# Mutating a minibinder against a fungal HCP-like protein

The target is an HCP-like protein from Fungi incertae sedis, possibly a single domain of it.

Target sequence: MCALQSAASLPCSIARSTISDQQTDQQTDQHVQSGIHYHELGQLEKATHCFRLASKEGCPIGMFLYGISLRHGWGCKSNTSLAFQYLQTAAEHAVKDLLHGDEYELASKDELIMAIYELGVSFQQGWGVTKSKETAFYYFEIAANLGDCDAMNDLAFCYVHGHGVKKNIYKAAHYYRLAAKQGQGQIGNSWIWKEKYDMVDNPNWDK

Starting binder sequence: QMNPLNKYMYENGDDENSIQGKFKQAYDQLLAEAAASGSSSEEAEDELQIKLETLGWLSFMALSEEEQEEVIKAIQ

Backbone model:
């Protein structure tokens, strides 16, 4: 039995990103698109095979999706150490693309952000690496400030509980509100909307 | 003053071995600890609210995807 075959769901942001990706790499887009299609059909072995092919051709989205598949054992034997290596490589390739492409690198930026967030999750959970709340906080901070809503929620959680950072409830409310304003708020967070936290929405509120 | 998520989780906590039942026990324990402390300052009440809402979120995340969808539909 594959250890993690429950609810195999692609990250929401990656699925939306690849759908809206406007012709940045036609060949690797085809392998990624086929893989997403197979994944939606529940044909996880075919999906992961497509992601591996895209990865071999240097596609950062392919590397990312193959890394996630390896982490969870979707259509393959689970291997969290190898998964981490693929996620790290995806981030490195996305940075390289951003440094060399001037006008059309928005899609590469989204890929970098997703990879950075998932590296943070790896350190938070100890998946393929030694668990580190400090390192997880660092990656979440980067991804959140680049606009990743999952990272905003996770960063806020770190500030509430002092995970890798000194507790700061006003910074927590700030990041929870940022995610919520984009329709990606953590369910059950009524407290962030108390009037005492309204000041966190002002520019330079923490200066 | 339960938010909709915590209200749903608490009201469905009759089975002590379910996630909802474990939530209900932890919820009641947090209330008891706050009462035993004797503090009624605004800061203490805010801290309790954050703890209870965090408990609800963590309990929600422990549910299956199917159960999570059911909760979301019920509290909309």
């Amino acid at each position: 039995m594959c250890a993690l075959q429950s609810a195999a769901s692609l990250p929401c942001s990656i699925a939306r990103s690849t759908i809206s990706d406007q012709q940045t790499d036609q060949q690797t887009d085809q392998h990624v698109q086929s893989g997403i299609h197979y994944h939606e059909l529940g044909q996880l072995e075919k999906a992961t095979h497509c992601f591996r092919l895209a990865s071999k051709e240097g596609c950062p989205i392919g590397m990312f999706l193959y890394g996630i598949s390896l982490r969870h054992g979707w259509g393959c034997k689970s291997n969290t150490s190898l998964a981490f290596q693929y996620l790290q490589t995806a981030a490195e390739h996305a940075v390289k693309d951003l440094l060399h492409g001037d006008e059309y690198e928005l899609a590469s930026k989204d890929e970098l952000i997703m990879a950075i967030y998932e590296l943070g999750v790896s350190f938070q959970q100890g998946w393929g690496v030694t668990k580190s709340k400090e390192t997880a906080f660092y990656y979440f901070e980067i991804a959140a400030n680049l606009g990743d809503c999952d990272a905003m929620n996770d960063l806020a959680f770190c500030y509430v509980h002092g995970h890798g950072v000194k507790k700061n409830i006003y910074k927590a409310a700030h990041y929870y509100r940022l995610a919520a304003k984009q329709g990606q708020g953590q369910i059950g967070n009524s407290w962030i909307w108390k009037e005492k936290y309204d000041m966190v929405d002002n520019p330079n509120w923490d200066k | 003053q339960m938010n909709p998520l915590n209200k749903y989780m608490y009201e469905n906590g009759d089975d002590e071995n379910s996630i909802q039942g474990k939530f209900k026990q932890a919820y009641d324990q947090l209330l008891a600890e706050a009462a035993a402390s004797g503090s009624s300052s605004e800061e203490a009440e805010d801290e309790l609210q954050i703890k209870l809402e965090t408990l609800g979120w963590l309990s929600f995340m422990a549910l299956s995807e199917e159960e999570q969808e059911e909760v979301i539909k019920a509290i909309q």

All structures and mutational effects described here are computed predictions, not measurements.

## Glu65Pro

The binding outlook for Glu65Pro is likely negative. Binder Glu65, in helix 4, only grazes target Ser9, yet with proline the binder has no reliable predicted placement. Proline lacks a backbone amide hydrogen and may disturb the helix. The starting design remains the incumbent, the best design so far.

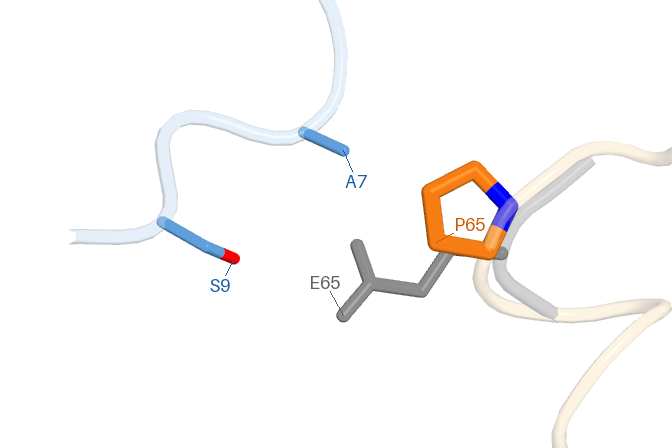
Glu65Pro is overlaid on the incumbent's pose near target Ala7 and Ser9, with the old side chain gray, the new one orange and target residues blue. The close-ups each come from a single predicted structure, whose polar contacts are dashed; the text follows the consensus of the predictions, so the two can differ.

## Ile50Leu and Glu53Phe

The predicted interaction between the target and the Ile50Leu/Glu53Phe candidate suffers. In the incumbent's helix 3, Ile50 rests against target Ile169 and Trp191, while Glu53 hydrogen-bonds to the backbone of target Ser190 and Trp191. A phenyl ring cannot make those bonds, but the candidate's pose is uncertain and either mutation could be responsible. Both are dropped.

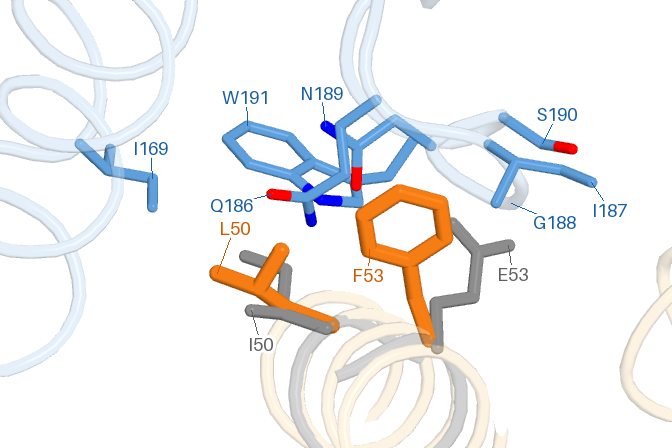
Ile50Leu and Glu53Phe are overlaid on the incumbent's pose beside target Ile169, Ser190 and Trp191.

## Gln29Glu and Ala32Glu

On a quick pass, Gln29Glu with Ala32Glu seems to help predicted binding greatly. Neither position, both in binder helix 2, holds a steady target contact before or after. Elsewhere, binder Trp57 gains a hydrogen bond to target Asn189. The added negative charge may suit a site bearing lysines, but the contacts do not explain so large a gain. This candidate becomes the incumbent.

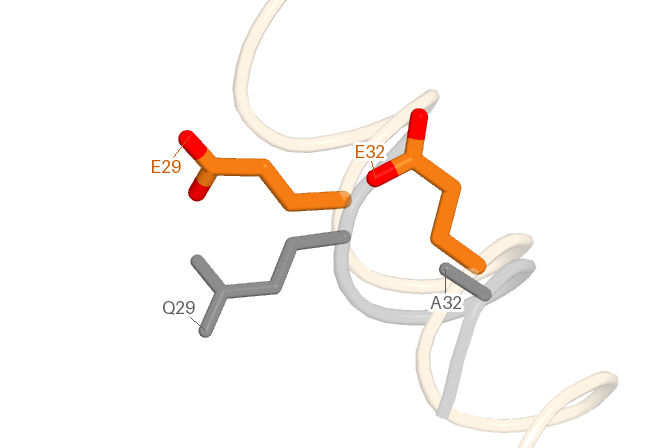
Gln29Glu and Ala32Glu are shown with no target residue close enough to draw.

## Met61Lys and Leu63Met

Tighter binding is computed for Met61Lys with Leu63Met. Binder Met61, in helix 3, brushes target Met1 and Gln186, whereas lysine packs against Met1. Binder loop position 63 has no steady contact in either form.

Elsewhere, binder Asn3 and Thr54 gain packing on target Gly188 and His161, respectively. Binder Trp57 trades its hydrogen bond to target Asn189 for one to Gln186 and loses its packing on Phe157. The benefit may come from this resettling, though neither mutation can be credited alone. Both are kept.

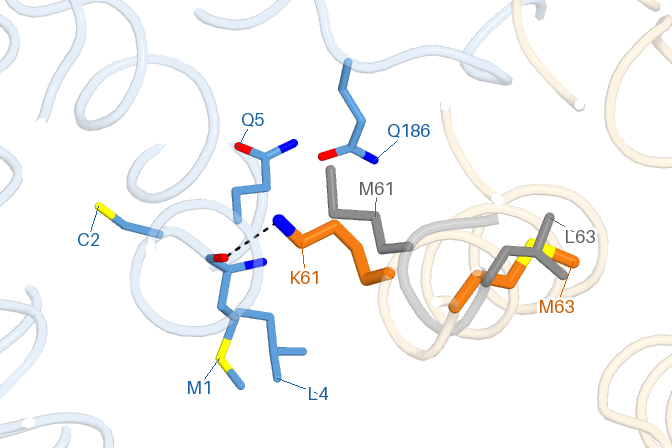
Met61Lys and Leu63Met are shown with target Met1, Leu4 and Gln186.

## Ile50Phe

The predicted binding outlook for Ile50Phe is strongly negative. Binder Ile50 fits against target Ile169 and Trp191, and with phenylalanine no dependable pose emerges. Both side chains are hydrophobic, so the ring is probably too large or poorly shaped for this space. The incumbent stands.

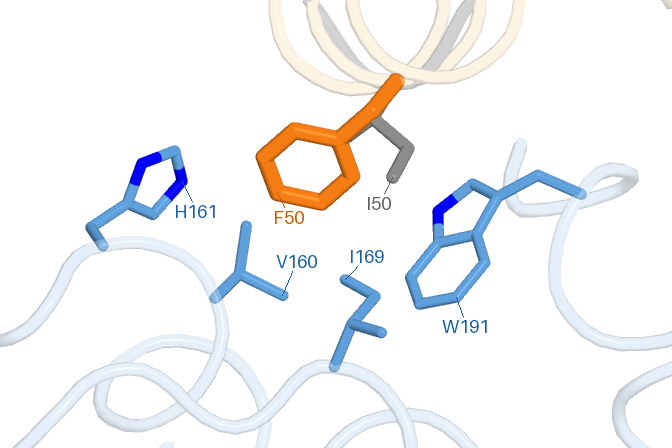
Ile50Phe is overlaid on the incumbent's pose among target Val160, His161, Ile169 and Trp191.

## Glu43Asp

The modelled interaction between the target and the Glu43Asp candidate benefits. This mutation in binder helix 3 keeps the charge and shortens the side chain by one methylene. Neither residue steadily touches the target, so contacts leave the gain unexplained. Asp43 is carried forward.

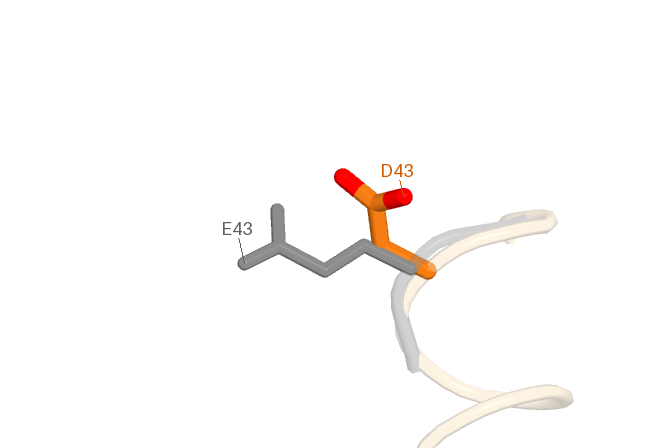
Glu43Asp is shown with no target residue within drawing range.

## Glu53Asp and Thr54Ser

At first look, Glu53Asp with Thr54Ser seems to hurt predicted binding badly. Binder Asp53 keeps the hydrogen bonds to target Ser190 and Trp191 but no longer packs against Ser190. Binder Ser54, lacking threonine's methyl group, loses the packing on target Phe157 and His161. Binder Gln49 also lets go of target Trp191 and Lys194. Preserving the polar groups is apparently not enough when both side chains shrink, and the pair is discarded.

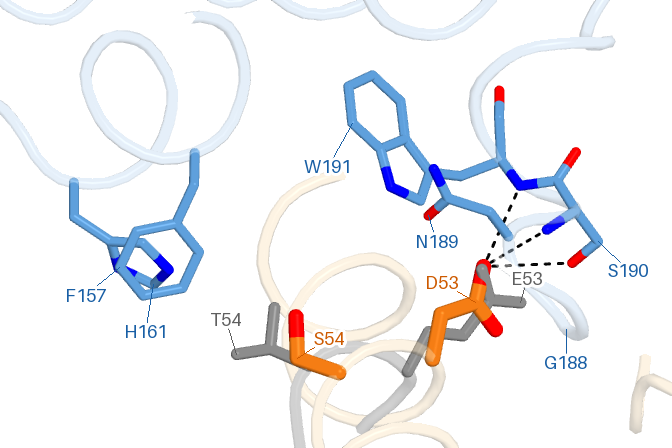
Glu53Asp and Thr54Ser are shown with target Phe157, His161, Ser190 and Trp191.

## Leu5Gly

Much weaker binding is computed for Leu5Gly. Leu5, in binder helix 1, lies against target Ile187 and Gly188, while glycine makes no lasting contact. Target Ile187 also loses binder Trp57, and gaining binder Ile72 evidently does not compensate. Glycine removes nonpolar surface and may loosen the helix as well. Leu5 stays.

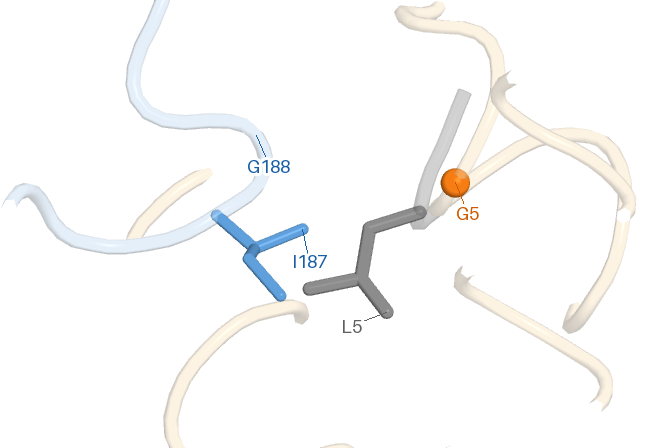
Leu5Gly is shown beside target Ile187 and Gly188.

## Glu53Tyr and Thr54His

For Glu53Tyr with Thr54His, the binding outlook is likely very negative. In the incumbent, Glu53 bonds to target Ser190 and Trp191, and Thr54 sits against target Phe157 and His161. The candidate cannot be placed with confidence. Loss of the carboxylate and crowding by two rings are both plausible causes. Neither mutation is kept.

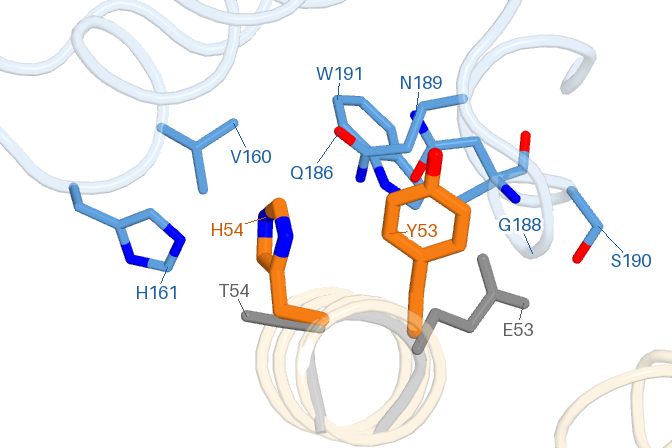
Glu53Tyr and Thr54His are overlaid on the incumbent's pose near target His161, Ser190 and Trp191.

## Phe60Gly

The predicted interaction between the target and the Phe60Gly candidate suffers severely. Phe60, in binder helix 3, presses on target Ile187, and without its ring the binding mode becomes uncertain. As at binder position 5, glycine probably costs hydrophobic packing, helix stability or both. The incumbent is unchanged.

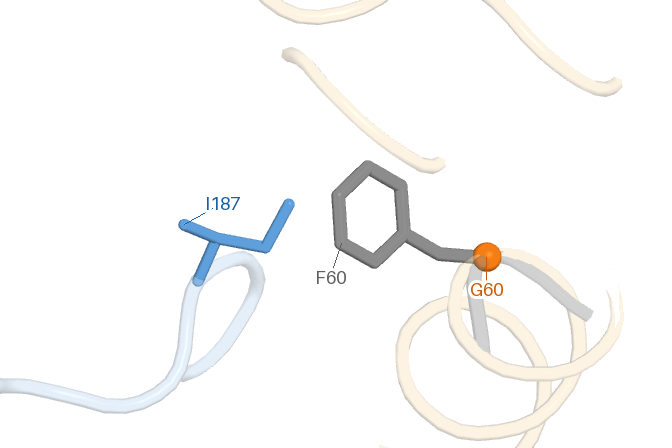
Phe60Gly is overlaid on the incumbent's pose next to target Ile187.

## Gln25Lys and Glu32Ala

On a quick pass, Gln25Lys with Glu32Ala seems to hurt modelled binding. These positions in binder helix 2 lack steady target contacts in both designs, so direct interactions offer no explanation. The pair makes the binder less negative, which fits the tentative idea that negative charge helps on this helix. Both mutations are dropped.

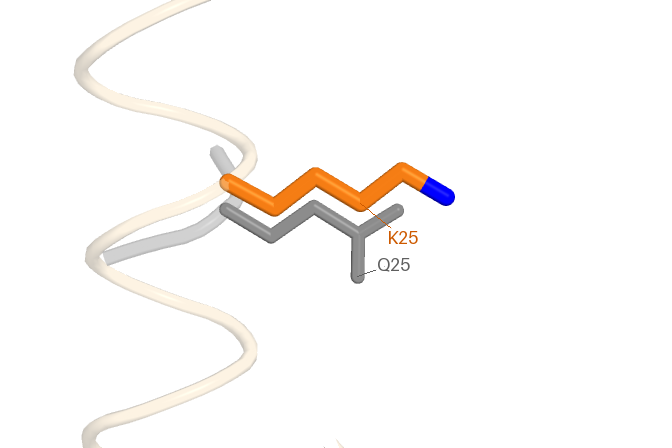
Gln25Lys is shown with no target residue near enough to appear.

## Asp43Glu and Lys61Met

Far weaker binding is computed for Asp43Glu with Lys61Met, which restores two starting residues. Binder position 43 still has no steady contact, and position 61 exchanges a now faint touch on target Met1 for one on target Leu4. Binder Glu53 loses a hydrogen bond to target Ser190. The result agrees with the earlier gains, although these small changes hardly account for its size. Asp43 and Lys61 stay.

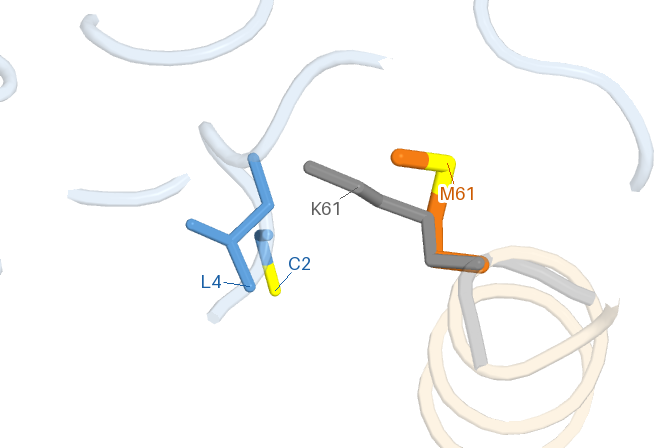
Lys61Met is shown near target Cys2 and Leu4.

## Glu53Gln

The computed binding outlook for Glu53Gln is sharply negative. Binder Glu53 hydrogen-bonds to the target's Ser190 side chain and to the backbone of Ser190 and Trp191. Glutamine is nearly the same size, yet yields no trustworthy pose. This single mutation suggests that the site depends on a charged carboxylate with two accepting oxygens. The incumbent keeps Glu53.

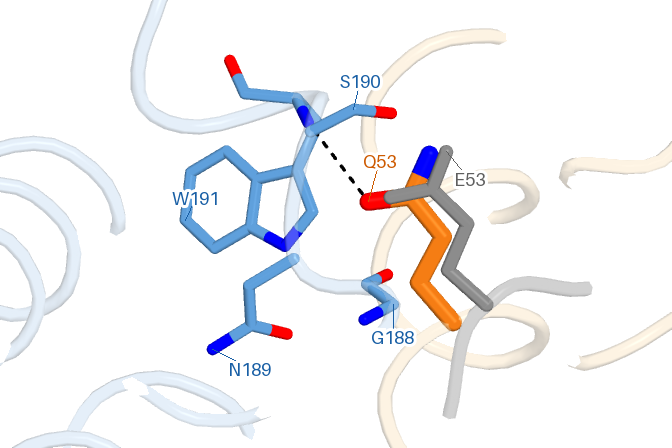
Glu53Gln is shown with target Gly188, Asn189, Ser190 and Trp191.

## Trp57His and Phe60Tyr

The interaction between the target and the Trp57His/Phe60Tyr candidate is predicted to suffer. In binder helix 3, His57 retains tryptophan's hydrogen bond and packing with target Gln186 but loses Ile187, which Tyr60 still contacts. Binder Glu53 loses a hydrogen bond to target Ser190, and binder Thr54 leaves target His161.

Binder Glu65 and Ile75 gain packing on target Ser6 and Ile187, respectively, without making up the difference. The smaller ring at position 57 is a plausible cause, though the mutations are not tested apart. Neither is adopted.

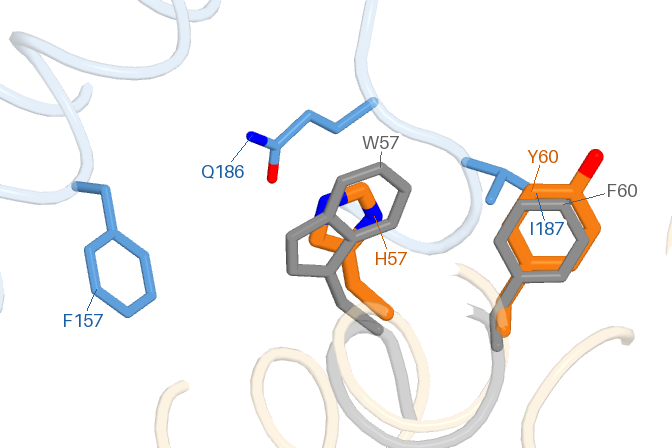
Trp57His and Phe60Tyr are shown with target Phe157, Gln186 and Ile187.

## Glu53Asp and Leu58Gln

At first look, Glu53Asp with Leu58Gln seems to hurt predicted binding greatly. Binder Asp53 keeps the hydrogen bonds but packs against target Gly188 and Trp191 instead of Ser190 and Trp191. Binder Leu58, in helix 3, rests on target Phe157, which the polar glutamine only skims. Binder Gln49 loses its bond to target Lys194, and binder Thr54 its packing on target His161. Both Asp53 candidates share these two losses, hinting that the shorter acid shifts the helix. The incumbent stands.

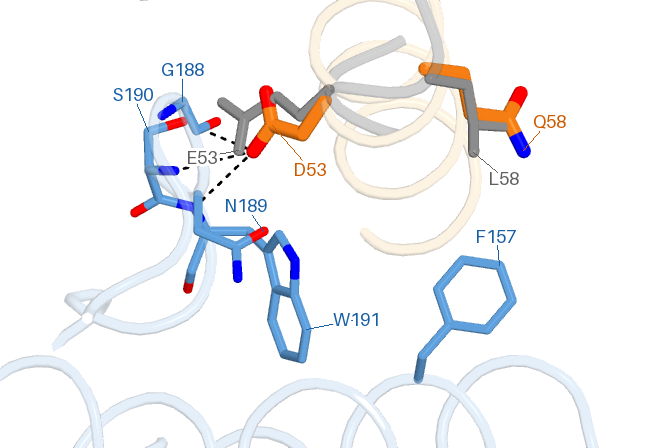
Glu53Asp and Leu58Gln are shown with target Phe157, Gly188, Ser190 and Trp191.

## The final design

The best design carries Gln29Glu, Ala32Glu, Glu43Asp, Met61Lys and Leu63Met. Its interface is confidently modelled, and its predicted binding is far better than that of the starting design.

Final binder sequence: QMNPLNKYMYENGDDENSIQGKFKQAYDELLEEAAASGSSSEDAEDELQIKLETLGWLSFKAMSEEEQEEVIKAIQ

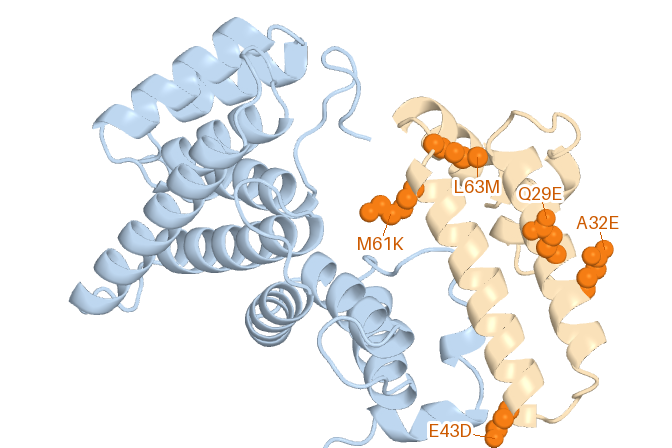
The final complex shows the target in pale blue and the binder in pale orange, with side chains that differ from the start as orange spheres.

## What this target wants from a binder

The predictions favor an interface carried mainly by binder helix 3, with glutamate at position 53 bonding to target Ser190 and Trp191. Around it they favor moderately sized packing residues: Ile50 against target Ile169 and Trp191, Thr54 against target Phe157 and His161, and Leu58 against target Phe157. The binder's large hydrophobic Leu5, Trp57 and Phe60 gather around target Ile187.

Binder Asp46 forms salt bridges with target Lys194 and Lys196, while binder Gln49 and Asn3 hydrogen-bond to target Lys194 and Gly188, respectively, though no candidate mutates these three. Outside this core, the predictions favor an acidic helix 2, Asp43, and Lys61 together with Met63, for less certain reasons.

They disfavor replacing Glu53, even with glutamine, and likewise a bulky ring at position 50, glycine at 5 or 60, and proline at 65. Paired mutations also caution against shrinking Thr54 or Trp57 and against making position 58 polar.